The target is an AcrR family transcriptional regulator from Actinomycetes.

Target sequence: MARWEPNAQERLTQAALELFVGQGYDRTTVAEITDRAGLTKRTFFRHYADKREVLFLGQDQLTRLFTDAIKAAPTGATPLDAVTAALESAAAVFGQDRREFVRQRQSVIDANDDLRERELLKLARLTAAMATALRERGVADPTAGLAAEVGSLAFVRAFERWVSPSCEEKFATLAREALAELKAAAATLA

Starting binder sequence: MPDVSEEEARRLAEEQIERLFEAGDDEAAKDLENWVHFHFGLGFKSTEASREIIVRLVRKAAR

Structure prediction before any mutation:
Amino acid sequence: MARWEPNAQERLTQAALELFVGQGYDRTTVAEITDRAGLTKRTFFRHYADKREVLFLGQDQLTRLFTDAIKAAPTGATPLDAVTAALESAAAVFGQDRREFVRQRQSVIDANDDLRERELLKLARLTAAMATALRERGVADPTAGLAAEVGSLAFVRAFERWVSPSCEEKFATLAREALAELKAAAATLA
Amino acid sequence: MPDVSEEEARRLAEEQIERLFEAGDDEAAKDLENWVHFHFGLGFKSTEASREIIVRLVRKAAR
């Protein structure tokens, strides 16, 4: 019976991020990551399709957190109320202790077009999943699509502020503020 | 309900992951492992919400 290795994903992520920051993403090999983590290439590929994915594994979980919150919203909730609940549920994983790690991860992504492209794809998938969850609640298009796009944009704005230098605000506060700002801005488009 | 410590939530999850692998349900085991990493990765202080979510996921996986 094969024994799973607790902490393998954590060790691989930390080792990868240290190497990406220290010597650059392009120059870092899976062998170097696994050697630093004290694991094997076989263990790496059990968890990740390639070295890029070590920075993005939790994105599916984030999407499921968002869509579960939308589905769980009370029957009378407006589309934006449901989206607000999703943004607030994301705060569970944007604890203040994680901010510096997330800043480092973001600096690597921002410096590498390949990673920036992957990030944008993941965001598009999140947006599509939210729209689907809203439709499943009975929200008609184009309202479902619009609410999902507003939610995604609010998430991005909150995240950018949250990782910015000297920010000490809670993610949930920034997300609510971003959503309010977008709602107010939309009112001025007419 | 009493707040579950991160240590206890992680212990419960690890036991359930091992049971799932032993039962041959590798997909469910890996899914729960990914959730543990998502909420508790890298030793950061977890939130109460994260600990509660993990306990709920463990119970769901045990059914």

Every structure and every effect on binding described here comes from computation, not from experiment.

## Variant 1: R63Q

The swap R63Q replaces the binder's last residue, an arginine with no lasting hold on the target. I'd call it neutral for predicted binding, and the parent sequence stays. Glutamine finds no partner either, so the charge here probably matters little. Elsewhere, binder H39 loses contact with target V93, at no evident cost.

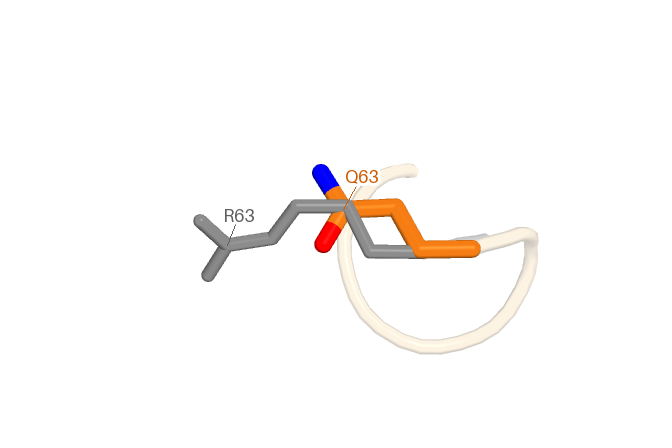
R63Q, with no target residue near enough to draw; close-ups show the old side chain in gray, the new one in orange and target residues in blue. These views use one predicted model apiece and draw its polar contacts as dashes; a bond that most other predictions lack is treated as absent in the text.

## Variant 2: E48R

E48R reverses a charge in the binder's third helix, where the glutamate does not engage the target. Predicted affinity holds steady, and the swap is not kept. The arginine is just as unengaged, and a charge without a nearby partner likely has little to offer.

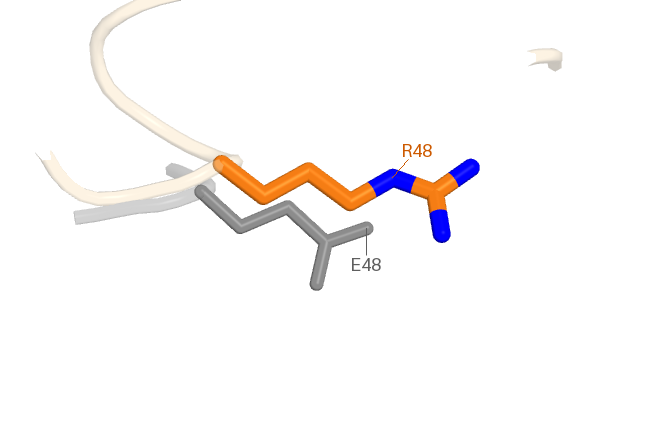
E48R, with no target residue close enough to show.

## Variant 3: E14K

Binder E14, in the first helix, rests against target W4. For the E14K variant, we'd expect binding on par with that of the parent sequence, which stays. Lysine also lies against W4, suggesting that the ring accepts the carbon stretch of either side chain, whatever the charge at its tip.

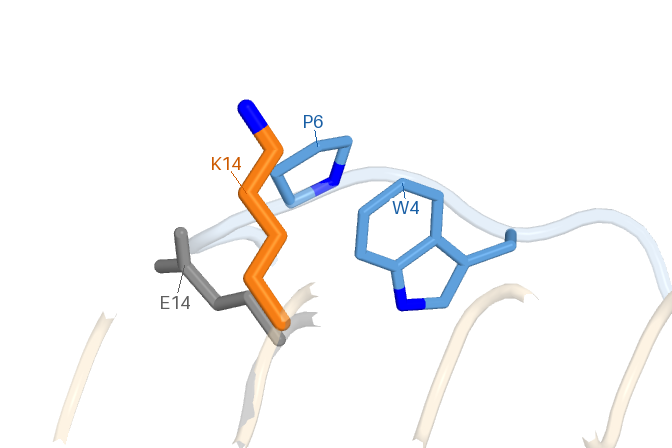
E14K beside target W4 and P6.

## Variant 4: F21L

F21L puts leucine in place of a first-helix phenylalanine that also leans on target W4. I'd call it neutral for modelled binding, so it is set aside. Leucine keeps the contact, which apparently does not require a second aromatic ring.

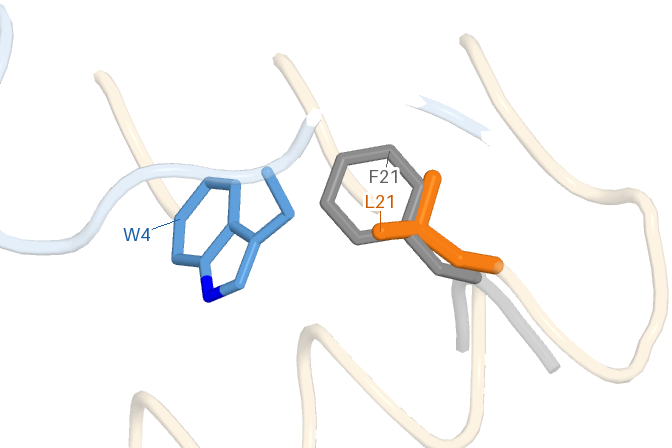
F21L beside target W4.

## Variant 5: E22L

E22L changes the neighboring binder glutamate, which touches target M1. With this swap, computed affinity is about the same, and the parent sequence is retained. Leucine does not hold on to M1, so that contact at the very end of the target chain seems dispensable.

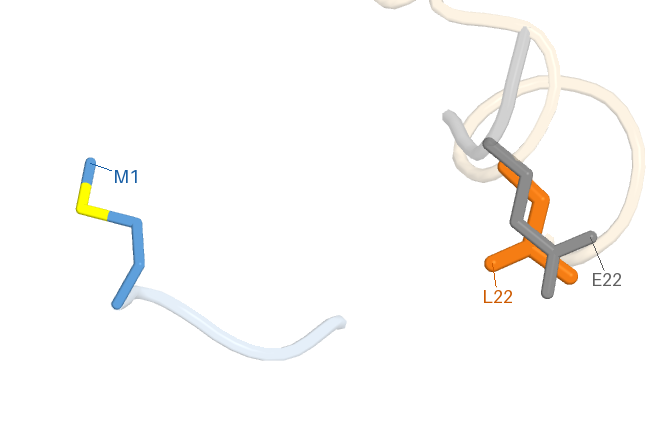
E22L with target M1.

## Variant 6: W35S

Binder W35, in the second helix, lies against target Q61 and R64. For the W35S variant, we'd expect stronger binding, and it becomes the parent sequence.

The small serine only grazes those two residues, while binder D31 gains a hydrogen bond to target Q61. Removing the bulky ring may let this polar pair meet in the current pose, though that would not make serine a better residue here in general.

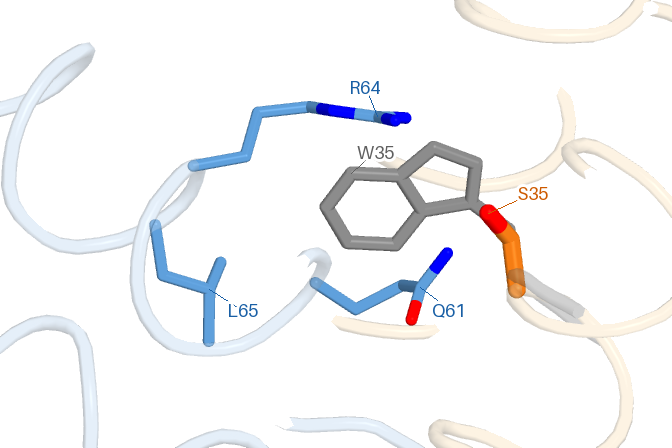
W35S with target Q61, R64 and L65.

## Variant 7: H37V

H37V alters a second-helix histidine that contacts target Q9, E10 and L57 and hydrogen-bonds to target T13. I'd call it neutral for predicted binding, and it is not carried forward. Valine keeps the three packing contacts but cannot form the hydrogen bond. In this pose, filling the space seems to be enough.

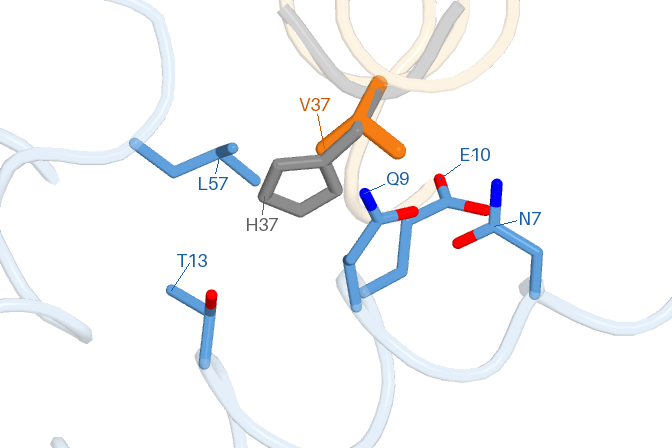
H37V among target N7, Q9, E10, T13 and L57.

## Variant 8: D25N

D25N removes a negative charge from a binder loop residue that has no regular partner on the target. Modelled affinity holds steady, leaving the parent sequence as it is. Asparagine has nearly the same shape and also stays clear of the target, which likely explains the indifference.

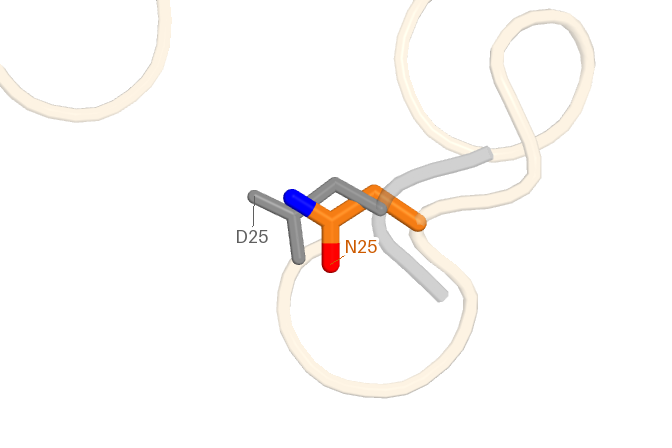
D25N, with no target residue within drawing range.

## Variant 9: I53V

Binder I53, in the third helix, just brushes target L65. For the I53V variant, we'd expect binding to match that of the parent sequence, which is kept. Valine, one carbon shorter, no longer reaches L65, but so faint a contact probably contributes little.

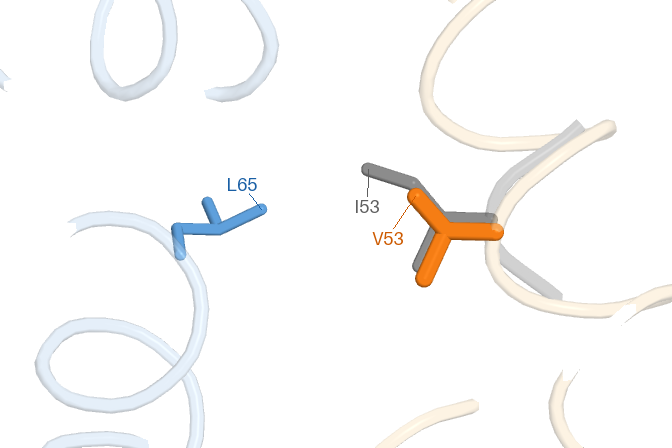
I53V with target L65.

## Variant 10: F21E

F21E places a negative charge in the first helix, where the phenylalanine now rests on target M1. I'd call it a winner for predicted binding, and it joins W35S in the parent sequence.

The glutamate forms a salt bridge with target R3, and the binder shifts its pose. Binder E33 also pairs with R3, while binder I17 settles against R3 and binder V36 against target W4. In exchange, the hydrogen bond from binder D31 to target Q61 disappears, as do the contacts of binder E33 and N34 with target Q9.

Neither phenylalanine nor leucine can offer an arginine a complementary charge, which may be why glutamate does better than both. With so much rearranged, however, the gain cannot be assigned to one salt bridge.

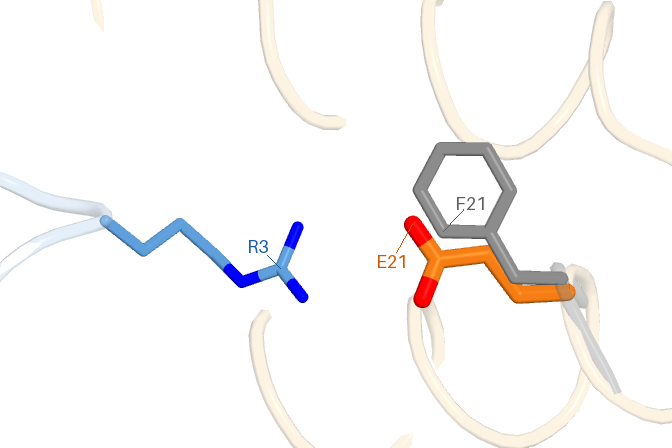
F21E with target R3, the old binder overlaid on the new pose.

## Variant 11: F44Q

Binder F44, in the loop between the second and third helices, nestles against target D97, R98 and F101. With F44Q, predicted affinity falls, and the swap is dropped.

Glutamine still reaches D97 and R98 but loses F101. A new backbone hydrogen bond between binder G41 and target R98 does not make up the difference. The likely cost is the loss of a broad, nonpolar ring against the target's phenylalanine.

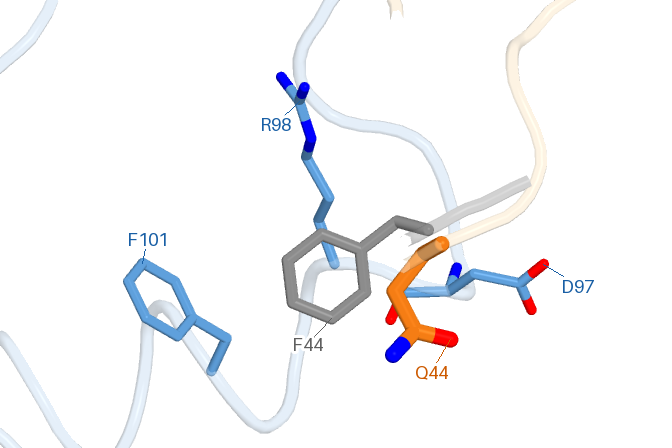
F44Q with target D97, R98 and F101.

## Variant 12: L42G

In the same loop, binder L42 touches target E10 and F101 and makes a backbone hydrogen bond to E10. For the L42G variant, we'd expect binding on par with that of the parent sequence, so leucine stays. Glycine only skims E10 and gives up the rest. The contacts do not explain why this costs so little.

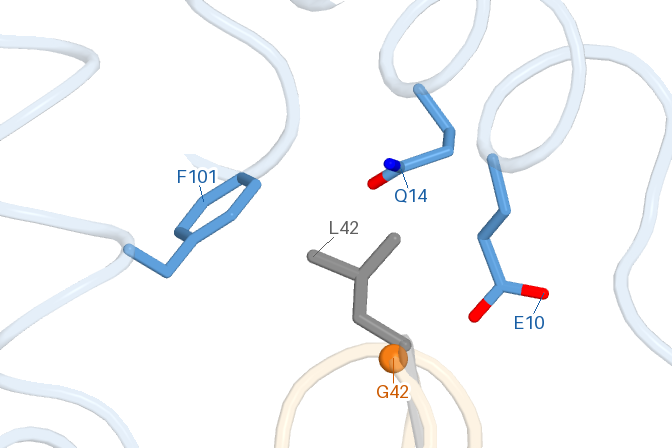
L42G with target E10, Q14 and F101.

## Variant 13: F44Y

F44Y adds a hydroxyl to the binder ring that lies against target D97, R98 and F101. I'd call it neutral for computed binding, and the parent sequence keeps phenylalanine. Tyrosine preserves all three contacts. Set beside F44Q, this suggests that a polar group is acceptable as long as an aromatic ring still meets F101.

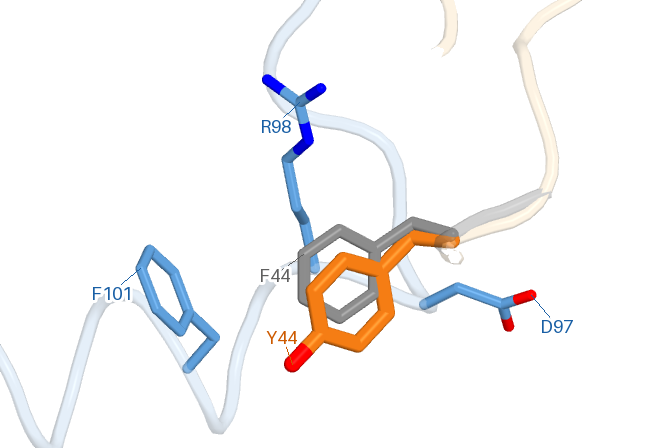
F44Y with target D97, R98 and F101.

## Variant 14: S35W

S35W returns tryptophan to the binder's second helix, where serine makes only glancing contact with target Q61 and R64. With this swap, predicted affinity rises, and the variant becomes the parent sequence.

The ring lies against Q61 and R64 and now also reaches target L65, a nonpolar partner it lacked at the start. Opposite swaps have thus each helped, in different backgrounds. Plausibly, the shift that came with F21E gives tryptophan a better seat, and the bond between binder D31 and target Q61 that accompanied serine is already gone. It can pay to revisit a position after the pose moves.

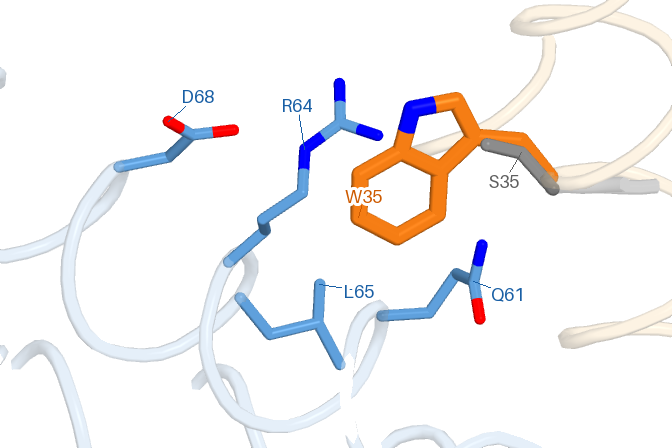
S35W with target Q61, R64, L65 and D68.

## Variant 15: S50G

Binder S50, in the third helix, hydrogen-bonds to the backbone of target A92. For the S50G variant, we'd expect weaker binding, so serine is kept.

Glycine has no hydroxyl and loses touch with the target. Other contacts go too: binder I17 and E21 release target R3, and binder H39 leaves target L65. The serine may therefore help hold the whole pose, though glycine's tendency to loosen helices could also contribute.

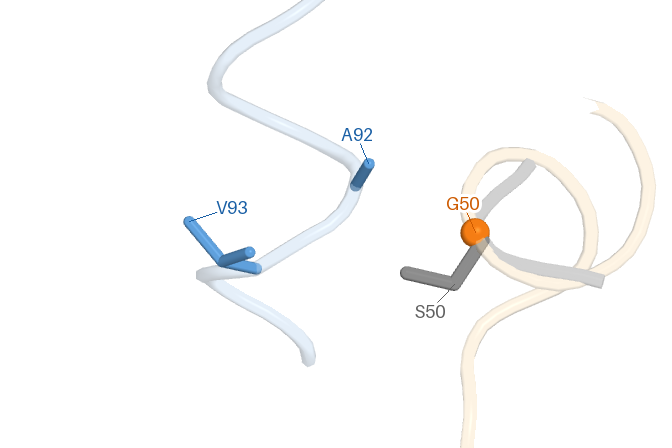
S50G with target A92 and V93.

## The resulting design

The best design overall comes from variant 14. Since position 35 is back to tryptophan, it differs from the start only by F21E, yet its predicted binding is far better, and its interface is modelled with confidence.

Final binder sequence: MPDVSEEEARRLAEEQIERLEEAGDDEAAKDLENWVHFHFGLGFKSTEASREIIVRLVRKAAR

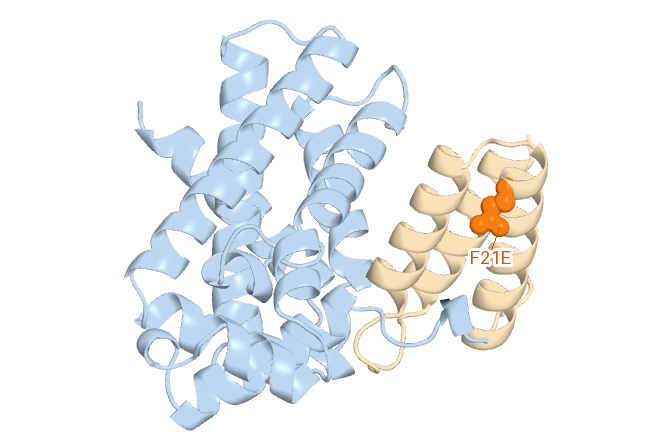
The final complex, with the target in pale blue, the binder in pale orange and the side chain that differs from the start as orange spheres.

## What the predictions favor

Near the start of the target chain, the predictions favor acidic partners for R3, supplied by binder E21 and E33. Target W4 is surrounded by binder R10, E14, I17, E33, V36 and H37. Hydrophobic residues at binder position 21 do less well than glutamate.

In the middle of the interface, the final pose favors a large ring at binder position 35, against target Q61, R64 and L65, with binder D31 pairing with R64. Binder F38 contacts target G58, Q61, L62, L65 and V93, and binder H39 meets L65 and V93, although neither binder position was varied.

Target F101 is best served by an aromatic residue at binder position 44, either phenylalanine or tyrosine. The backbone of target A92 takes hydrogen bonds from binder T47 and S50, favoring small hydroxyl side chains there. The swaps to avoid are those that strip the ring from position 44 or the hydroxyl from position 50, while changes at the unengaged binder positions 25, 48 and 63 offer no predicted gain.